User: The target is ATP synthase subunit delta from Coxiellaceae, possibly just one domain of it, and the binder is an 88-residue minibinder.

Target sequence: MTFNVVQYFTLSRPYAQALFIEAKESRQLNFWLKTLHVLSILIEHRSIIAIVRNPSIPNEKVKNILLKLLSEIKLEADSLLEEKLGNFLRLLINKRKLILLPSITLLYKNLLNSSRKILEATVVSAILLNNNQKNNIKKKLEKRFNTRIKLKTAIDESLVGGGVIYVGDWVMDGSIKGKIARLSENLKEA

Starting binder: MSEEERKKRLELREKIFKALDNVFDELAELYEEGGKDPEEFFKAFAPPTLKPILEIAEDNPELGKRYYEEAKERFDEAIERAKKRRRR

Predicted structure:
Amino acid sequence: MTFNVVQYFTLSRPYAQALFIEAKESRQLNFWLKTLHVLSILIEHRSIIAIVRNPSIPNEKVKNILLKLLSEIKLEADSLLEEKLGNFLRLLINKRKLILLPSITLLYKNLLNSSRKILEATVVSAILLNNNQKNNIKKKLEKRFNTRIKLKTAIDESLVGGGVIYVGDWVMDGSIKGKIARLSENLKEA
Amino acid sequence: MSEEERKKRLELREKIFKALDNVFDELAELYEEGGKDPEEFFKAFAPPTLKPILEIAEDNPELGKRYYEEAKERFDEAIERAKKRRRR
Repeated sequence: MTFNVVQYFTLSRPYAQALFIEAKESRQLNFWLKTLHVLSILIEHRSIIAIVRNPSIPNEKVKNILLKLLSEIKLEADSLLEEKLGNFLRLLINKRKLILLPSITLLYKNLLNSSRKILEATVVSAILLNNNQKNNIKKKLEKRFNTRIKLKTAIDESLVGGGVIYVGDWVMDGSIKGKIARLSENLKEA
Repeated sequence: MSEEERKKRLELREKIFKALDNVFDELAELYEEGGKDPEEFFKAFAPPTLKPILEIAEDNPELGKRYYEEAKERFDEAIERAKKRRRR
């Protein structure tokens, strides 16, 4: 038995909520889930927790070893995400809250699971989509919205050429041939 | 659990083991700065570090054996370095 994560829920909730809001706004929900998961494993490691709890060890050295461990694990991150990660660690280290990481991770997962609804996406097209086209659209929409997509297709022959994608209130209207090409290109780039 | 999800979990366990191995000397040095002797570091480091190796070995015995041998070499070297530092 490692940590009593329930004992720390009240202290951890503000950190989990603030991080979830930031991750949702930046569309990096899965990156932070992986990062928190790795951090919670690391902080439960006896040699790491001993360093974290020892007041004789400078905060900067604790931060540096954690950042080096995360770098060695090669979590995919751009420079902005690396800066945000450093700021998050610095906050927890300076507040002596690294021991909350397992509880923060569990609360973050709960927030993510609560926000993860199956979003229905409807693709209205003039032509029947094959399974590969459906799967590519589904995967790109899932990446864009960071949520599971139940893809529905419909044929509307009144569309001269093109398609329209509906996801909740979001609409991508590619009802002409050039818009279909732009739609396909935008999904590739997203 | 899908085959893709299981593969991703194995890859993560390998990355964690390699990361811990790569910072072994730095962790040992931090322990000494914190007033701990090398034996306490070894006792804190070795058991939880070996667990990912066992998980790897269940899927890929040759890879698990290779990582075990690497970890053993690192532990032996660190113990020898720690003994020398205590004699100074």

What does the site look like?

Expert: It is mostly helical. The target offers a hydrophobic surface including Val38, Ile41, Ile51, Ile65, Leu69 and Ile73, alongside polar His45, Ser47 and Asn54 and charged Arg46, Lys61, Lys68 and Glu72. The binder meets it with its first two helices. All structures and binding effects here are computed predictions, not experimental findings.

User: In the binder's first helix, Lys15 lies against target Ile73, and Glu33 forms a salt bridge with target Lys61. What does Lys15Phe/Glu33Arg do?

Expert: The calculation strongly disfavors it, and no reliable pose emerges. Arginine would put a positive charge beside target Lys61, a plausible cause, though the swaps are not tested separately.

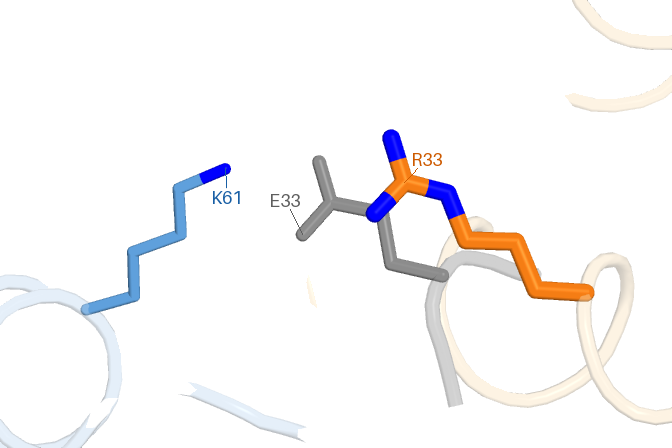
Glu33Arg overlaid on the earlier pose near target Lys61, with the old side chain gray, the new one orange and target residues blue. Throughout, dashed lines are the polar contacts of just the one model drawn; some don't hold up in repeat predictions, and the text doesn't count them.

User: Also in that helix, Leu20 touches target His45, and Leu30 sits against target Ile51, Lys61 and Ile65. How about Leu20Ile/Leu30Phe?

Expert: This variant is heavily disfavored too, with no dependable placement. Both swaps stay hydrophobic, so shape may be the problem, whether the branching of isoleucine or the bulk of the ring.

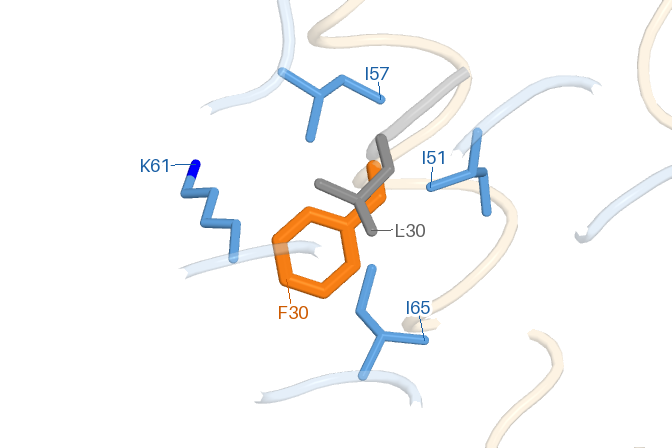
Leu30Phe with target Ile51, Ile57, Lys61 and Ile65.

User: Binder Lys8 has no steady contact, while Thr49 in the second helix hydrogen-bonds to target His45. And Lys8Glu/Thr49Gln?

Expert: The pair is favored by the calculation and becomes the baseline. Glu8 stays off the target, Gln49 only grazes His45, and binder Leu20 gains target Leu69. These contacts do not clearly explain the gain.

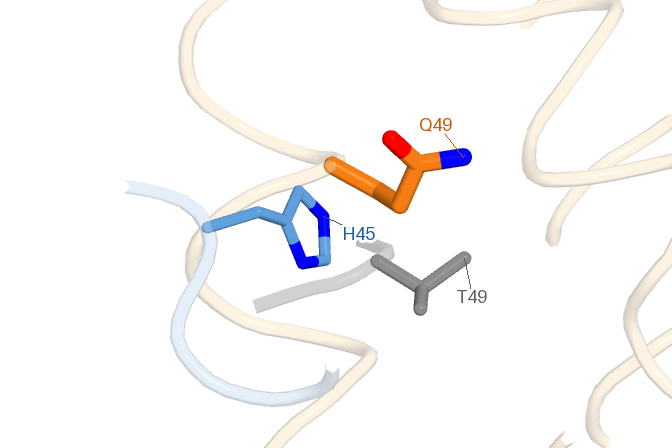
Thr49Gln beside target His45.

User: Next is Ile16Leu/Ala44His. Binder Ile16 rests on target Ile41 and Ile73. Ala44, in the second helix, meets target Arg46 and Ser47, with a backbone-to-backbone hydrogen bond to the serine.

Expert: It is strongly disfavored, and the complex cannot be modelled with confidence. Such close backbone approach may leave no room for histidine, but the reshaped residue 16 could also contribute.

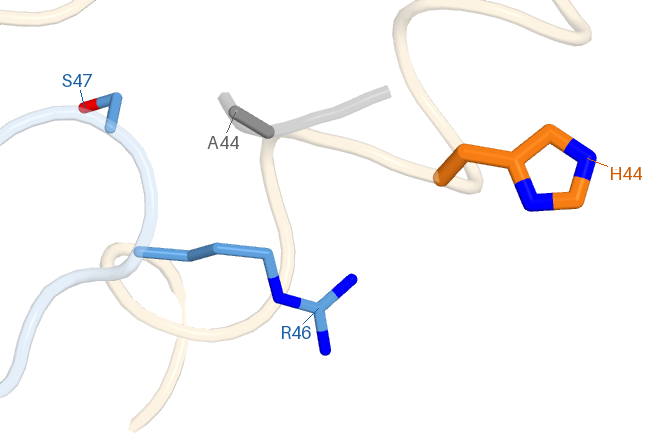
Ala44His overlaid on the earlier pose, with target Arg46 and Ser47.

User: What about Arg13Ile/Lys51Glu/Pro52Leu? The first is in helix one, the others in helix two, and none holds a steady target contact.

Expert: The calculation favors this variant, making it the new baseline. Ile13 brushes target Ile41, while Glu51 and Leu52 make no lasting contact. Binder Ile16 gains target Val38, and Pro47 gains target Arg46. The benefit may be indirect, perhaps because replacing proline steadies the second helix.

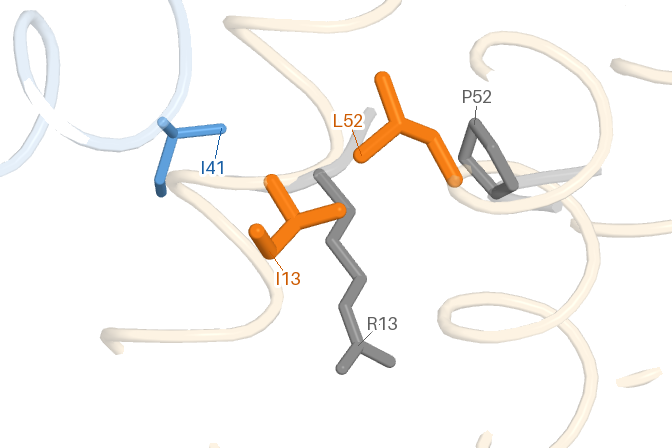
Arg13Ile and Pro52Leu, with target Ile41.

User: Binder Leu30 now touches target Ile51, Ile57, Lys61 and Ile65. How does Leu30Gln fare?

Expert: It is disfavored. Of those partners, glutamine keeps only Ile65. A polar amide probably suits this cluster of isoleucines less well than leucine does.

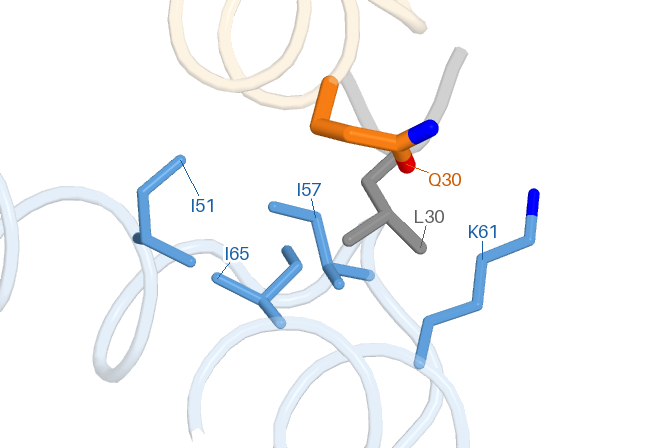
Leu30Gln among target Ile51, Ile57, Lys61 and Ile65.

User: Consider Arg9Met/Ala44Tyr/Phe45His. Binder Arg9 skims target His37 and Ile41, Ala44 sits on target Arg46 and Ser47, and Phe45 leans on target His45 and Ser47.

Expert: The calculation disfavors it by a wide margin. Met9 only brushes target His37, Tyr44 has no steady contact, and the binder's new His45 hardly reaches target Ser47. Losing the second helix's close fit, including its backbone bond at position 44, is a likely cause.

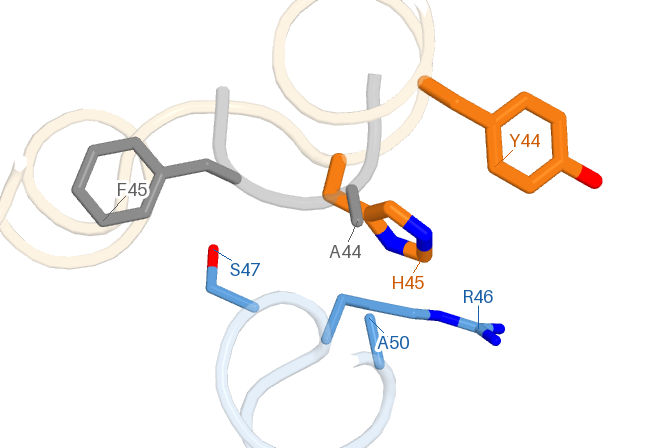
Ala44Tyr and Phe45His with target Arg46, Ser47 and Ala50, the old binder overlaid on the new pose.

User: In the first helix, Leu12 contacts target His37 and Val38, and Asn22 hydrogen-bonds to target Glu72. What happens with Leu12Ile/Asn22Pro?

Expert: It is strongly disfavored. The pose shifts, bringing Ile12 onto target Val38, Ile41 and Ile73 and pulling binder Ile16 off Val38 and Ile41. Pro22 loses the Glu72 bond and, lacking a backbone amide hydrogen, probably distorts the helix.

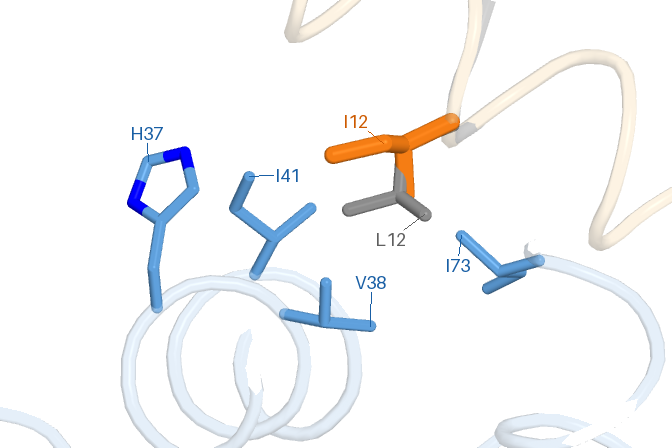
Leu12Ile with target His37, Val38, Ile41 and Ile73, the old binder overlaid on the new pose.

User: Ile13Arg/Gln49Thr/Glu51Lys restores three starting residues. In the baseline, Ile13 grazes target Ile41, Gln49 hydrogen-bonds to target His45, and Glu51 has no steady partner. What follows?

Expert: The calculation has no real preference, so the baseline stays. Thr49 also bonds to His45, while Arg13 and Lys51 make no stable contact. This hints that the swaps left in place, Lys8Glu and Pro52Leu, matter more to the earlier gains.

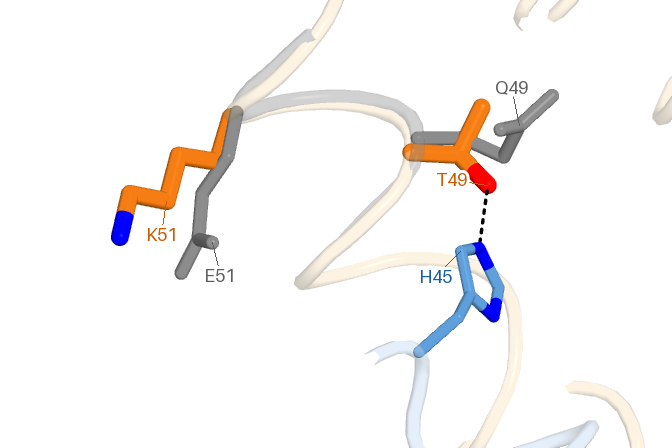
Gln49Thr and Glu51Lys with target His45, the old binder overlaid on the new pose.

User: And Ile16Arg/Asn22Gln/Lys36Arg? Binder Ile16 covers target Val38 and Ile41, Asn22 bonds to target Glu72, and Lys36, in a loop, just reaches target Asn54.

Expert: That combination is heavily disfavored and yields no trustworthy pose. Pushing arginine's charge into a hydrophobic patch is the likeliest culprit, although the other swaps cannot be cleared.

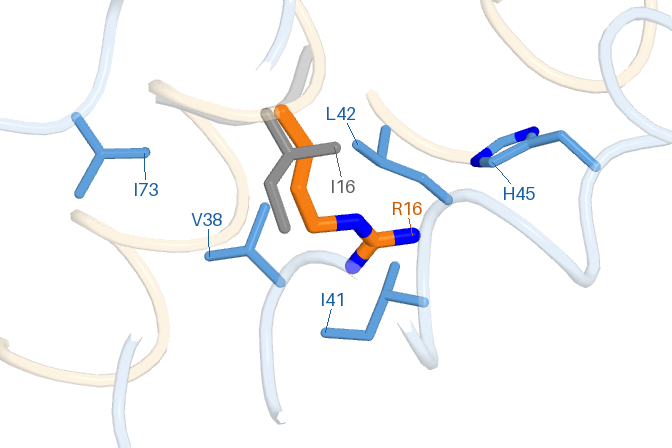
Ile16Arg with target Val38, Ile41, Leu42, His45 and Ile73.

User: Glu26, in the binder's first helix, lies against target Ile65 and forms a salt bridge with target Lys68. What does Glu26Ala change?

Expert: It is neither favored nor disfavored, and is not carried forward. Alanine loses the bridge and only skims Ile65. The ion pair may add little because water competes for both charges, or alanine's helix preference may compensate.

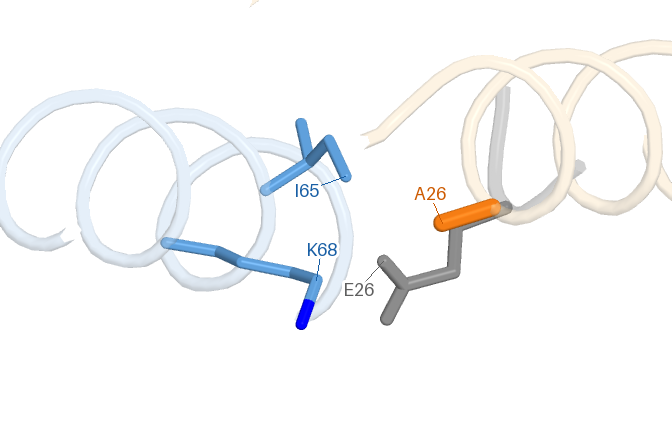
Glu26Ala beside target Ile65 and Lys68.

User: How about Arg9Leu/Ile16Met? Binder Arg9 lightly touches target His37 and Ile41, and Ile16 sits on target Val38 and Ile41.

Expert: The calculation disfavors it. Leu9 makes no steady contact, and Met16 reaches target Ile41, Leu42 and Ile73 but leaves Val38. Flexible methionine may fit less snugly than isoleucine, though losing Arg9 could matter too.

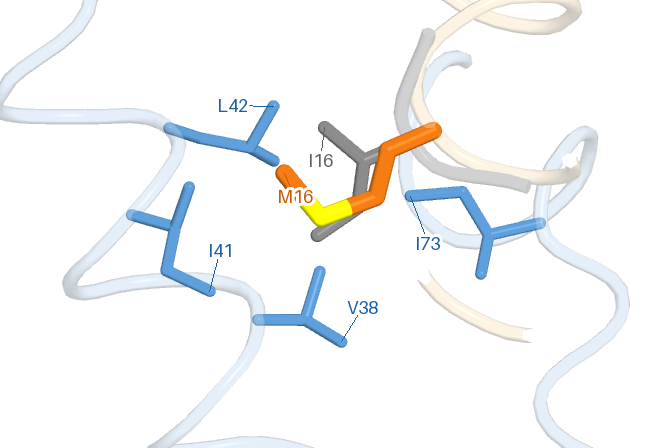
Ile16Met with target Val38, Ile41, Leu42 and Ile73.

User: Binder Phe45 rests against target His45 and Ser47. What does Phe45Ala do by itself?

Expert: This swap is disfavored. Alanine scarcely reaches either residue, and binder Pro47 loses target Arg46. The ring probably fills space that helps seat the second helix.

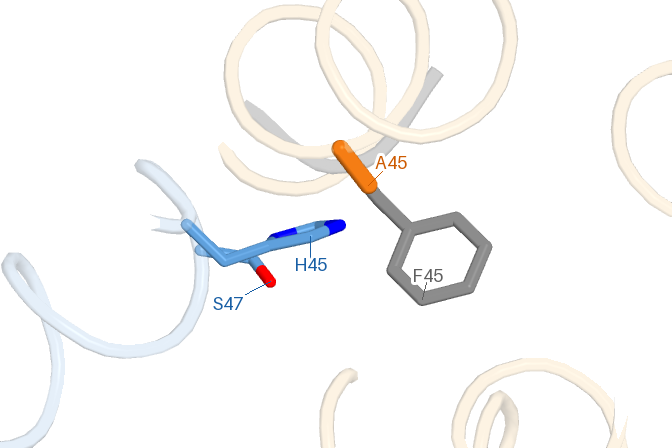
Phe45Ala beside target His45 and Ser47.

User: Along the first helix, Asn22 bonds to target Glu72, Leu27 touches target Ile65, and Glu33 pairs with target Lys61. What about Asn22Thr/Leu27Val/Glu33Thr?

Expert: It is strongly disfavored by the calculation. The hydrogen bond and salt bridge disappear, and Val27 only grazes target Ile57 and Ile65. All three new residues branch next to the backbone, which may also weaken the helix.

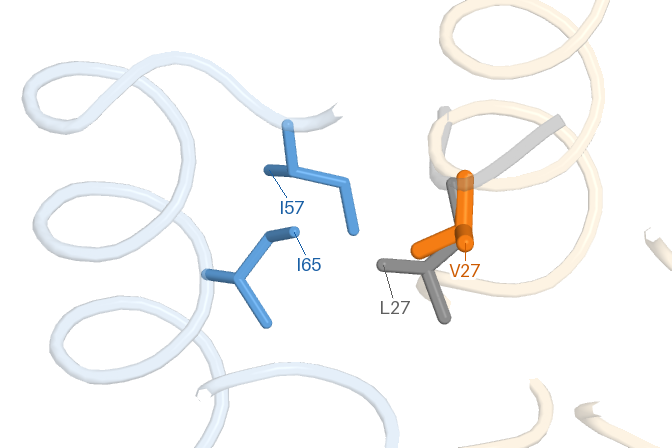
Leu27Val with target Ile57 and Ile65, the old binder overlaid on the new pose.

User: Val23, midway along that helix, nestles against target Ile65, Lys68 and Leu69. And Val23Asp?

Expert: This single swap is heavily disfavored, leaving no credible pose. Despite the nearby lysine, burying a carboxylate against isoleucine and leucine probably costs too much lost hydration.

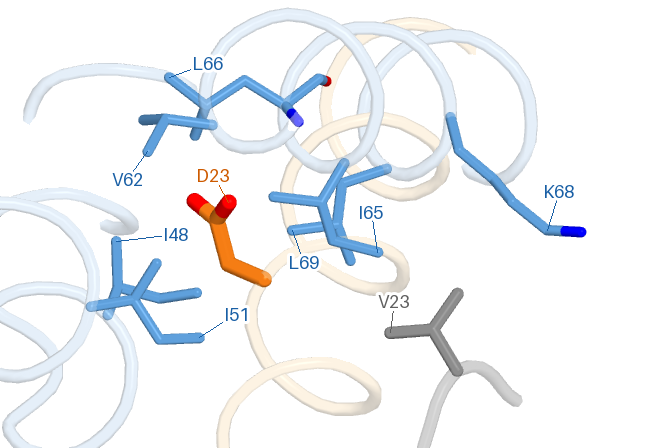
Val23Asp overlaid on the earlier pose, with target residues including Ile65, Lys68 and Leu69.

User: Take Lys15Leu/Tyr31Met/Gly34Ala, all in helix one. Lys15 touches target Ile73. Tyr31 contacts target Ser47, Ala50 and Ile51 and bonds to the serine's backbone. Gly34's backbone bonds to target Asn54.

Expert: The calculation treats it as about even, so the baseline stands. Leu15 keeps Ile73, Met31 keeps Ala50 and Ile51, and Ala34 meets target Ile57. Both hydrogen bonds go, perhaps offset by hydrophobic packing.

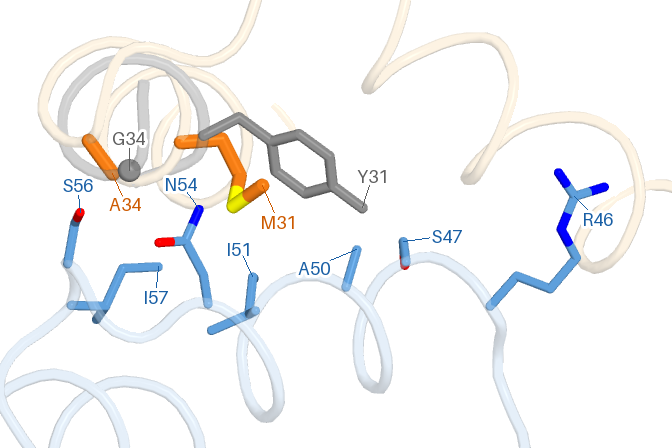
Tyr31Met and Gly34Ala with target residues including Ser47, Ala50, Ile51, Asn54 and Ile57.

User: Pro48, in the binder's second helix, sits against target His45 and Arg46. How does Pro48Gly do?

Expert: It is favored by the calculation and becomes the baseline. Gly48 makes a backbone hydrogen bond to target His45. Removing the ring frees an amide hydrogen and probably lets the backbone draw closer.

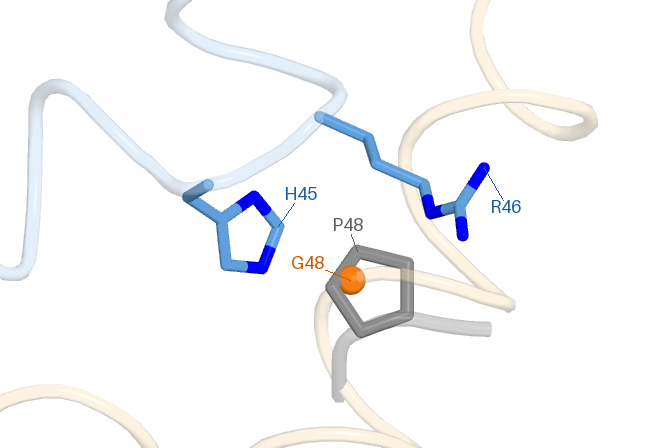
Pro48Gly beside target His45 and Arg46.

User: With Gly48 now bonded to target His45, what does Gly48Leu do?

Expert: The calculation strongly disfavors it. Leucine touches His45 but loses the backbone bond, and binder Leu20 loses target His45 and Ile48. Since leucine also has an amide hydrogen, glycine's small size seems to be what counts.

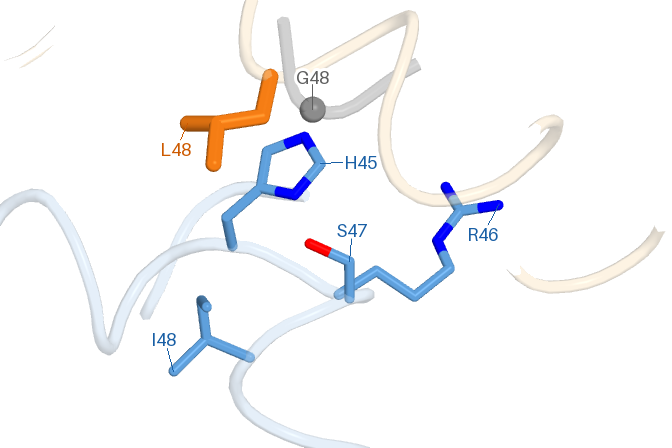
Gly48Leu with target His45, Arg46, Ser47 and Ile48.

User: Which design comes out best overall?

Expert: The one carrying Lys8Glu/Arg13Ile/Pro48Gly/Thr49Gln/Lys51Glu/Pro52Leu. The calculation strongly favors it over the start, and its predicted interface is confident. In this model, binder Glu51 also forms a salt bridge with target Arg46, and Leu52 touches target His45.

Final binder: MSEEERKERLELIEKIFKALDNVFDELAELYEEGGKDPEEFFKAFAPGQLELILEIAEDNPELGKRYYEEAKERFDEAIERAKKRRRR

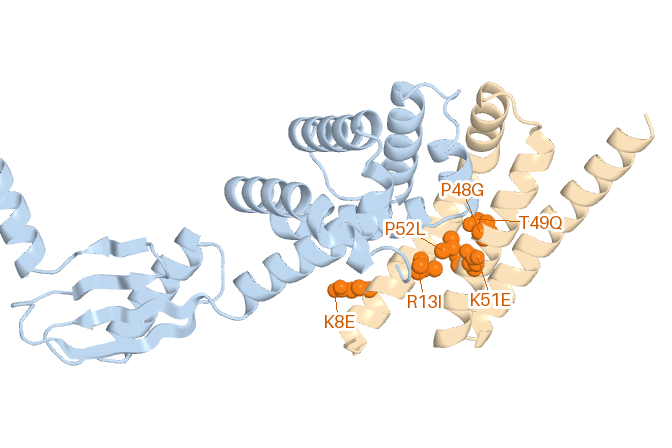
The whole final complex, with the target pale blue, the binder pale orange and side chains that differ from the start as orange spheres.

User: So what does this target want from a binder?

Expert: The predictions favor an aliphatic stripe along the binder's first helix: Ile16 on target Val38 and Ile41, Leu20 and Val23 around target Leu69, and Leu27 and Leu30 on target Ile51 and Ile65. Single swaps support hydrophobic residues at 23 and 30, while the evidence for the others comes from combinations. That also holds for Asn22 facing target Glu72 and Glu33 facing target Lys61. Binder positions 15, 26, 31 and 34 appear more tolerant.

In the second helix, the predictions favor a close fit around target His45, Arg46 and Ser47, with glycine at 48, phenylalanine at 45, probably a small residue at 44 and perhaps leucine over proline at 52. They argue against charged or polar groups in the stripe, proline in the middle of the first helix, and bulk where the binder's backbone approaches the target.